Antibody side chains against a bacterial thioesterase

Our target is a thioesterase from Pseudomonadota: MAGLRIYETAILPEWIDYNGHLRDAYYTLIVSLASDALMDRLHLDAAYRKRTSCTLYTVEMHIHYLDEVKATDTALVGVRIVGADHKRIHAAFEILRAGHTGAAAVAEVMLLHVRQQGETAASVPFPPEVQAAIAQLEAETAGLSAAGPPSRRLELSSAPRSS

We start from this antibody Fv, with its heavy chain (HC) and light chain (LC) each numbered sequentially: VH: QVQLQQSGAELARPGASVKLSCKATGYTFTSSQIQWVKQRPGQGMEWIGAIIPLQDITRYTQKFKGKATLTADKSSSTAFMQLRSLASEDSAVYYCARQNFFGFYVTLDYWGQGTTLTVSS VL: QAVVTQESALTTSPGETVTLTCRSSTGIPIANLTVNWVQEKPDHLFTGLIGGISNRVPGVPARFSGSLIGDKAALTITGAQTEDEAIYFCALLFDDHWVFGGGTKLTVL

Computed backbone of the complex, before any changes:
Amino acid sequence: MAGLRIYETAILPEWIDYNGHLRDAYYTLIVSLASDALMDRLHLDAAYRKRTSCTLYTVEMHIHYLDEVKATDTALVGVRIVGADHKRIHAAFEILRAGHTGAAAVAEVMLLHVRQQGETAASVPFPPEVQAAIAQLEAETAGLSAAGPPSRRLELSSAPRSS
Amino acid sequence: QVQLQQSGAELARPGASVKLSCKATGYTFTSSQIQWVKQRPGQGMEWIGAIIPLQDITRYTQKFKGKATLTADKSSSTAFMQLRSLASEDSAVYYCARQNFFGFYVTLDYWGQGTTLTVSS
Amino acid sequence: QAVVTQESALTTSPGETVTLTCRSSTGIPIANLTVNWVQEKPDHLFTGLIGGISNRVPGVPARFSGSLIGDKAALTITGAQTEDEAIYFCALLFDDHWVFGGGTKLTVL
Repeated sequence: MAGLRIYETAILPEWIDYNGHLRDAYYTLIVSLASDALMDRLHLDAAYRKRTSCTLYTVEMHIHYLDEVKATDTALVGVRIVGADHKRIHAAFEILRAGHTGAAAVAEVMLLHVRQQGETAASVPFPPEVQAAIAQLEAETAGLSAAGPPSRRLELSSAPRSS
Repeated sequence: QVQLQQSGAELARPGASVKLSCKATGYTFTSSQIQWVKQRPGQGMEWIGAIIPLQDITRYTQKFKGKATLTADKSSSTAFMQLRSLASEDSAVYYCARQNFFGFYVTLDYWGQGTTLTVSS
Repeated sequence: QAVVTQESALTTSPGETVTLTCRSSTGIPIANLTVNWVQEKPDHLFTGLIGGISNRVPGVPARFSGSLIGDKAALTITGAQTEDEAIYFCALLFDDHWVFGGGTKLTVL
């Protein structure tokens, strides 16, 4: 396991394609729901959002699909804080299937702290309480290895299709 | 307040069938799974299977395929387990338990009070 | 078939810290499963304590905590109380099915 367990879910039937496998879009939904769980852990919960009009925006996501997820599986999601600054969190997620070894997917996400004002939003620094929570989680997940391939630019390689 | 209310004690003869019920109140029944568990004295707890009431999807451990049938009635918020071909080893306390469907963690949070089944010769 | 092993019995005193453990017989690391802890009090009164390895069910006292220790899941009661005398089951989720341990009888004297 390459992170702190932050989110767990059964696989909903509507997430399954006609082959009986989790559709690619729903891996990203699972990461997004895990990001909500991360926000709650970092004190960026519903009460915080109402009180401050602040939230996290996902500004970039990179995901690698490594194995199939089936309707009978349970998804277990770990998170690692790769880094953070005064207004951003770089998080890495690993999706496991309960009772299996190896990740079914790995993702990196850049999260930006914003204050919403009407139809606009502006990036703003994290308050000290949230910065402390981020630092604590980063320390707790320090030294954990990446569970899958690093993000890279997509390209066709000179080593074509092989089984 | 979430509650799972199970049906009362059952006395049955070998070879008969029995249908146990588990009525859910205090939450949206279709927002969870119902797990079924068998407990015999001194033998711990044995998972039988589960039902997802929203989609009427069931799962069973291999030992209970053909023995147990799980159903749910969404209109009454009640899950059922039918046990067939009863034998003495089916004498036990049977529990239903809720597994949350939404939330951040998979949790067996609320349990029924159990139904005692006695299969007498 | 997976076997989940727990201590059969433990004794503690009010105010003490006690840790119950839970181990799987499979080669699947405990960190690749999810863990629940369930309390049985007299007359078949079952309540969920911990889900997702370490997440307390709402309303569960803060003295209960869950963790992983090596190849085991652990339930720690910090400052045990007399009402904590009960049987504690761990449940491990393998793919789509639960496997329960034999239960630990905790006595608080």

Every structure and every effect on binding described here is computed, and none is measured.

We begin with HC F104L, in CDR-H3. The phenylalanine rests against target Y7 on a strand and D36, A37 and D40 on a helix, while its backbone hydrogen-bonds to that of E8. Against our reference, the starting design, this swap is predicted to leave a much poorer binder. Leucine keeps Y7 and the backbone bond but loses the helix, and its neighbors lose some packing too. It probably takes a ring's reach to span strand and helix.

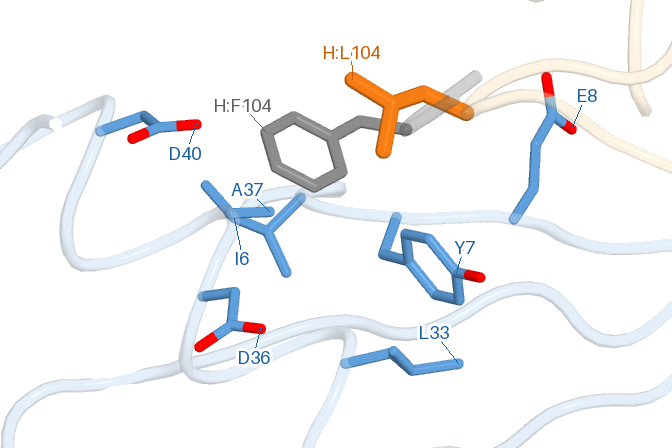
HC F104L near target Y7, E8, D36, A37 and D40, with the old side chain gray, the new one orange and target residues blue. Dashes in these pictures mark polar contacts in a single prediction; some don't hold up in repeat predictions, and the text doesn't count them.

Next door is HC Y105K. This tyrosine lies against target I6 and E8 and hydrogen-bonds to the I6 backbone. The mutant is predicted to bind far more weakly than the reference, and it has no reliable pose to inspect. Lysine might seem a natural partner for glutamate, but a flexible, charged chain is probably a poor substitute for a flat ring on this strand.

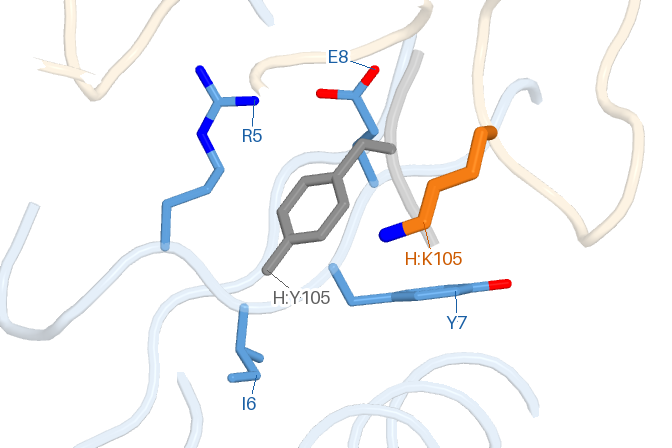
HC Y105K beside target R5, I6, Y7 and E8.

Now take LC A31Y, in CDR-L1, where alanine offers just a backbone hydrogen bond to target R5. Here we get a predicted gain in affinity. Tyrosine keeps that bond, packs against M1, G3, R5 and L96, and hydrogen-bonds to the G3 backbone, while LC D95 picks up a bond to target H100. The ring seems to cover surface that alanine leaves bare. This mutant becomes the reference.

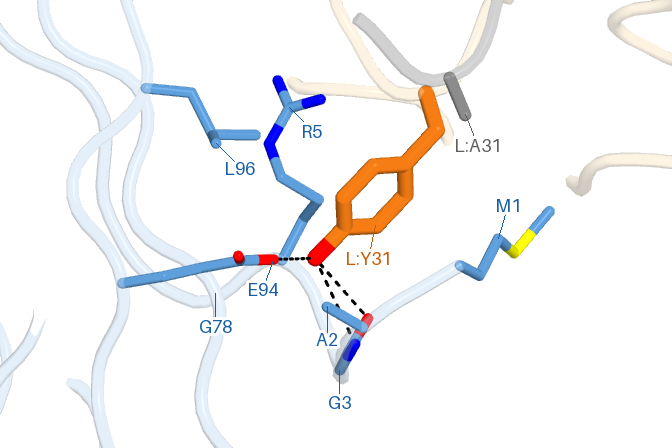
LC A31Y with target M1, G3, R5 and L96.

In the same loop we try LC I30T+L33F. The isoleucine only grazes target R5, and the leucine bonds to R5 through its backbone. The predicted outcome for engaging the target is a large loss, with no dependable pose. Threonine removes hydrophobic bulk and phenylalanine adds it, so either might unsettle the loop, but we cannot separate them.

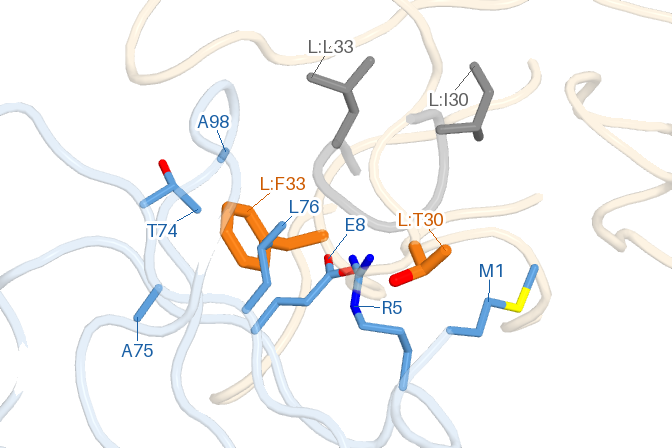
LC I30T+L33F laid onto the earlier design's pose, near target R5, E8, L76 and A98.

The next mutant combines HC F104L+LC I53E. The phenylalanine bridges the target's strand and helix, and the isoleucine, in CDR-L2, packs against target R5. The pair is classed as strongly affinity-lowering in the prediction. Leucine again misses the helix and now loses the E8 backbone bond, while glutamate only brushes R5 and E8. Added HC packing around target L12 and P13 does not compensate. Since HC F104L fares badly alone, we learn little about the glutamate.

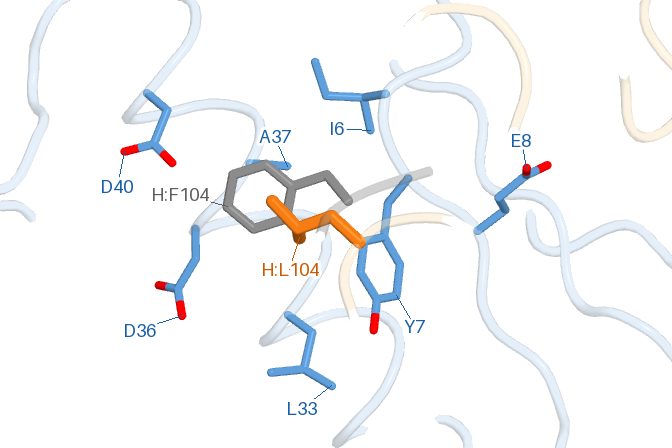
HC F104L, from the double mutant, with target Y7, E8, D36, A37 and D40.

Then comes LC P29E+I53F. The proline makes glancing contact with target T101, and the isoleucine sits against R5. Our calculations predict that the pair greatly weakens binding, and they yield no trustworthy pose. Losing proline could loosen CDR-L1, or phenylalanine could crowd R5, but neither swap is tested alone.

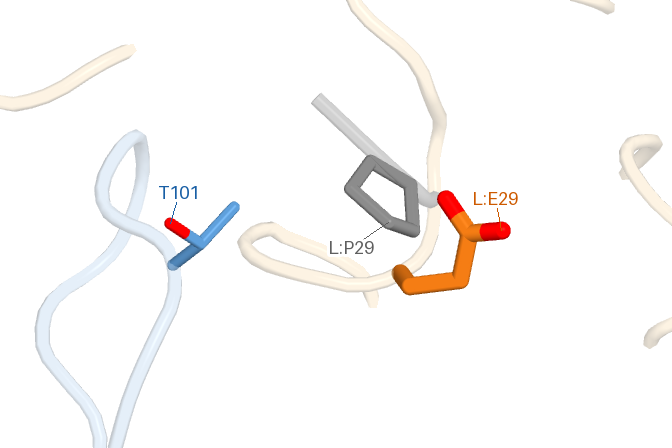
LC P29E near target T101, with the mutant laid onto the earlier design's pose.

Back in CDR-H3, consider HC F101N+F104Y. In the reference, HC F101 packs against target A10 and L12, and HC F104 against Y7, D36, A37 and D40. Together these swaps are predicted to give a better binder. Asparagine hardly reaches A10, but tyrosine keeps all the ring's contacts and adds a hydrogen bond to D40. HC Y105 also gains packing and a hydrogen bond at target R5, as LC Y31 stops packing there. A hydroxyl meeting a carboxylate is an attractive explanation, though neither swap can claim the credit alone. We carry both into the new reference.

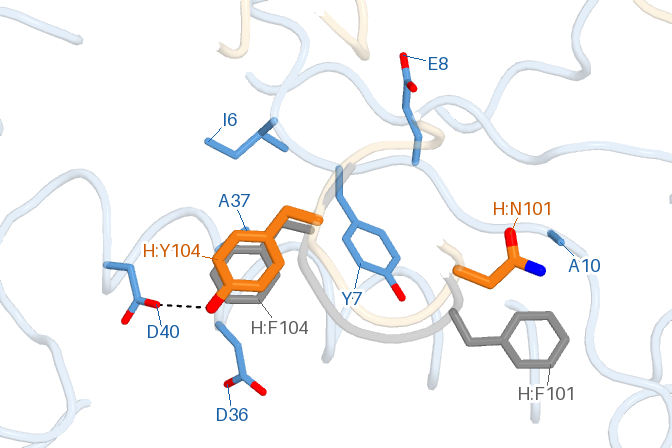
HC F101N+F104Y with target Y7, A10, D36, A37 and D40.

What about LC Y31W? The tyrosine now covers target A2, G3 and L96, with hydrogen bonds to G3 and R5. The tryptophan mutant is about level with the reference in predicted binding. It loses the bond to G3, keeps the one to R5, and spreads onto L4, R5 and G78. Broader packing may offset the lost bond, which suggests that either ring suits this patch. We keep tyrosine.

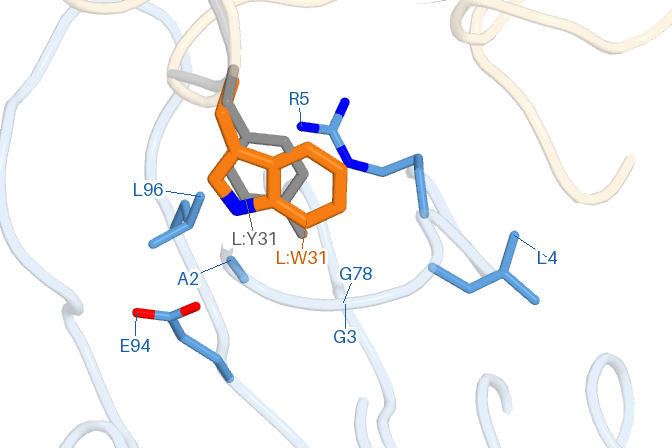
LC Y31W among target A2, G3, L4, R5, G78 and L96.

LC L33I changes a leucine that only skims target R5, L76 and G99. The result is a predicted loss of affinity. Isoleucine makes the same faint contacts, and packing against R5 passes from HC Y105 to LC Y31, which hardly explains the drop. Branching closer to the backbone may suit the loop's shape less well. Leucine stays.

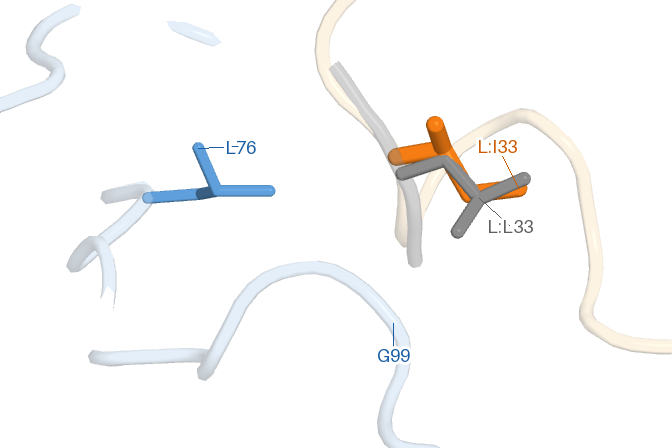
LC L33I near target L76 and G99.

We return to HC Y105K on the current reference, where the tyrosine packs against target R5, I6 and E8 and bonds to the backbones of R5 and I6. The predicted effect on engagement is again a large loss. This time we have a pose: lysine still touches I6 and E8 and bonds to the R5 backbone, but loses the I6 bond and the R5 packing. It probably lacks the ring's rigid face, and its positive charge may sit poorly near R5.

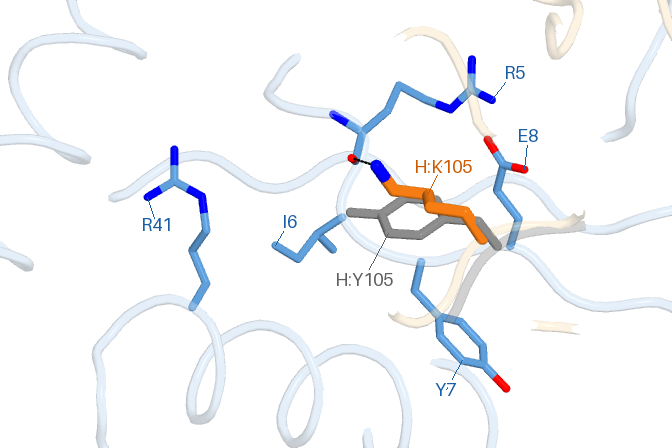
HC Y105K with target R5, I6, E8 and R41.

Now we pair HC V106G+LC Y31N. The valine packs against target E8 and T9 and bonds to E8 through its backbone, while the tyrosine covers A2, G3 and L96. The prediction marks this mutant as sharply affinity-lowering. The pose shifts, leaving glycine with a faint touch on A10 and asparagine with only R5. HC Y104 loses its E8 backbone bond and its hold on A37, and HC Q55 leaves target P13. Shrinking both side chains probably removes support from both loops, though we cannot divide the blame.

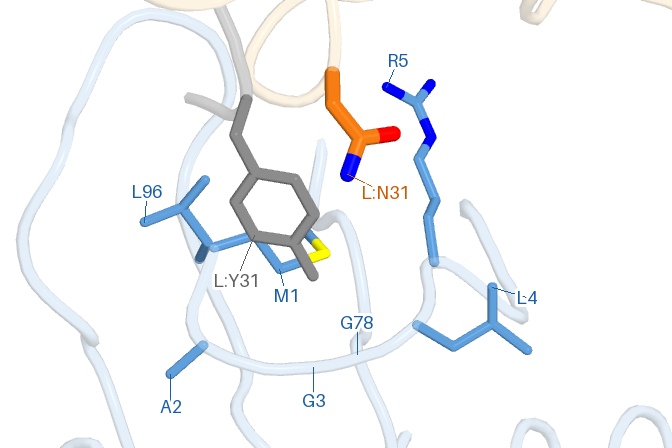
LC Y31N, from the double mutant, near target A2, G3, R5 and L96.

HC P53I takes us to CDR-H2, where the proline has no consistent contact with the target. The calculations predict essentially unchanged binding. Isoleucine makes no lasting contact either, so the position probably lies too far away to matter much. The reference stands.

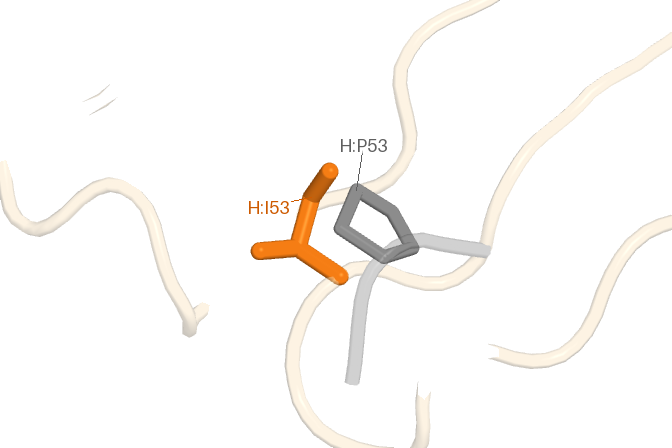
HC P53I, with no target residue close enough to draw.

Next is HC Y105P+LC Y31W. The HC tyrosine lies along target R5, I6 and E8, and the LC tyrosine covers A2, G3 and L96. Compared with the reference, this mutant is expected to be a far poorer binder. Tryptophan still packs broadly, but proline touches only E8, and neighboring HC Y104 loses its hydrogen bonds to E8 and D40. Because LC Y31W alone is roughly neutral, proline is the likely cause: it removes the aromatic ring and constrains the backbone where it meets the target's strand.

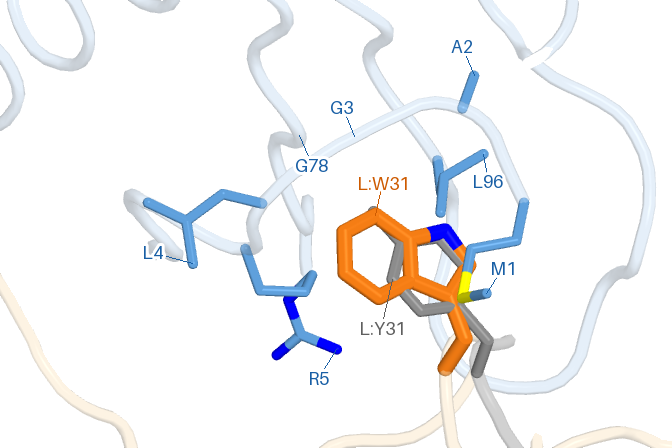
LC Y31W, from the double mutant, with target M1, G3, L4, R5 and L96.

LC T34V alters a threonine that hydrogen-bonds to target E8. This mutant is predicted to be a stronger binder than the reference. Valine, similar in shape, packs against E8 instead. LC Y31 regains packing on target R5, while HC Y105 gives up its R5 contacts and LC D95 its bond to H100. These trades do not clearly explain the gain, but the site may prefer nonpolar packing to a hydroxyl that must shed water to bind. We keep the swap.

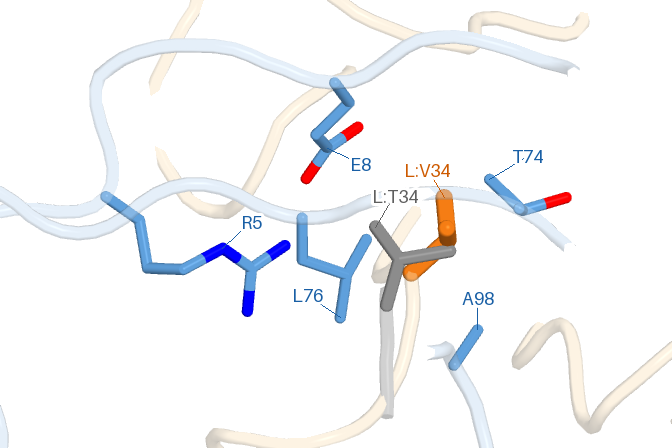
LC T34V among target R5, E8, T74, L76 and A98.

That gives our best design, HC F101N+F104Y with LC A31Y+T34V, which has a confidently modelled interface and is predicted to bind far better than the start: VH: QVQLQQSGAELARPGASVKLSCKATGYTFTSSQIQWVKQRPGQGMEWIGAIIPLQDITRYTQKFKGKATLTADKSSSTAFMQLRSLASEDSAVYYCARQNNFGYYVTLDYWGQGTTLTVSS VL: QAVVTQESALTTSPGETVTLTCRSSTGIPIYNLVVNWVQEKPDHLFTGLIGGISNRVPGVPARFSGSLIGDKAALTITGAQTEDEAIYFCALLFDDHWVFGGGTKLTVL

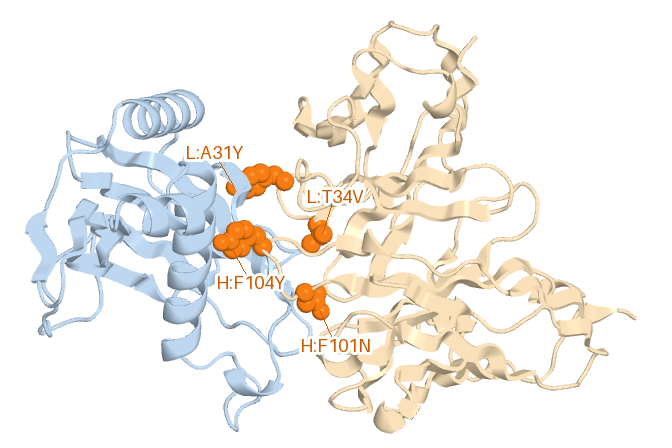
The final complex, with the target pale blue, the binder pale orange and side chains that differ from the start as orange spheres.

So what does this target want? The predictions favor a binder built around the target's strand from R5 to T9. HC 104 needs an aromatic ring that reaches from Y7 to the helix, and tyrosine there can also bond to D40. HC 105 favors tyrosine against I6 and E8, with HC V106 continuing the grip on E8 and T9. LC 31 favors tyrosine or tryptophan over target G3, R5 and L96, LC 34 prefers valine to threonine, and LC 33 prefers leucine to isoleucine. HC 101 can be asparagine, at least alongside HC Y104, and HC 53 tolerates isoleucine.

The predictions argue against leucine at HC 104, lysine or proline at HC 105, and shrinking HC 106 and LC 31 together. The paired swaps involving LC 29, 30 and 53 also fare badly, though their individual effects remain unknown. Above all, the predictions favor keeping the aromatic rings and the backbone hydrogen bonds along that strand.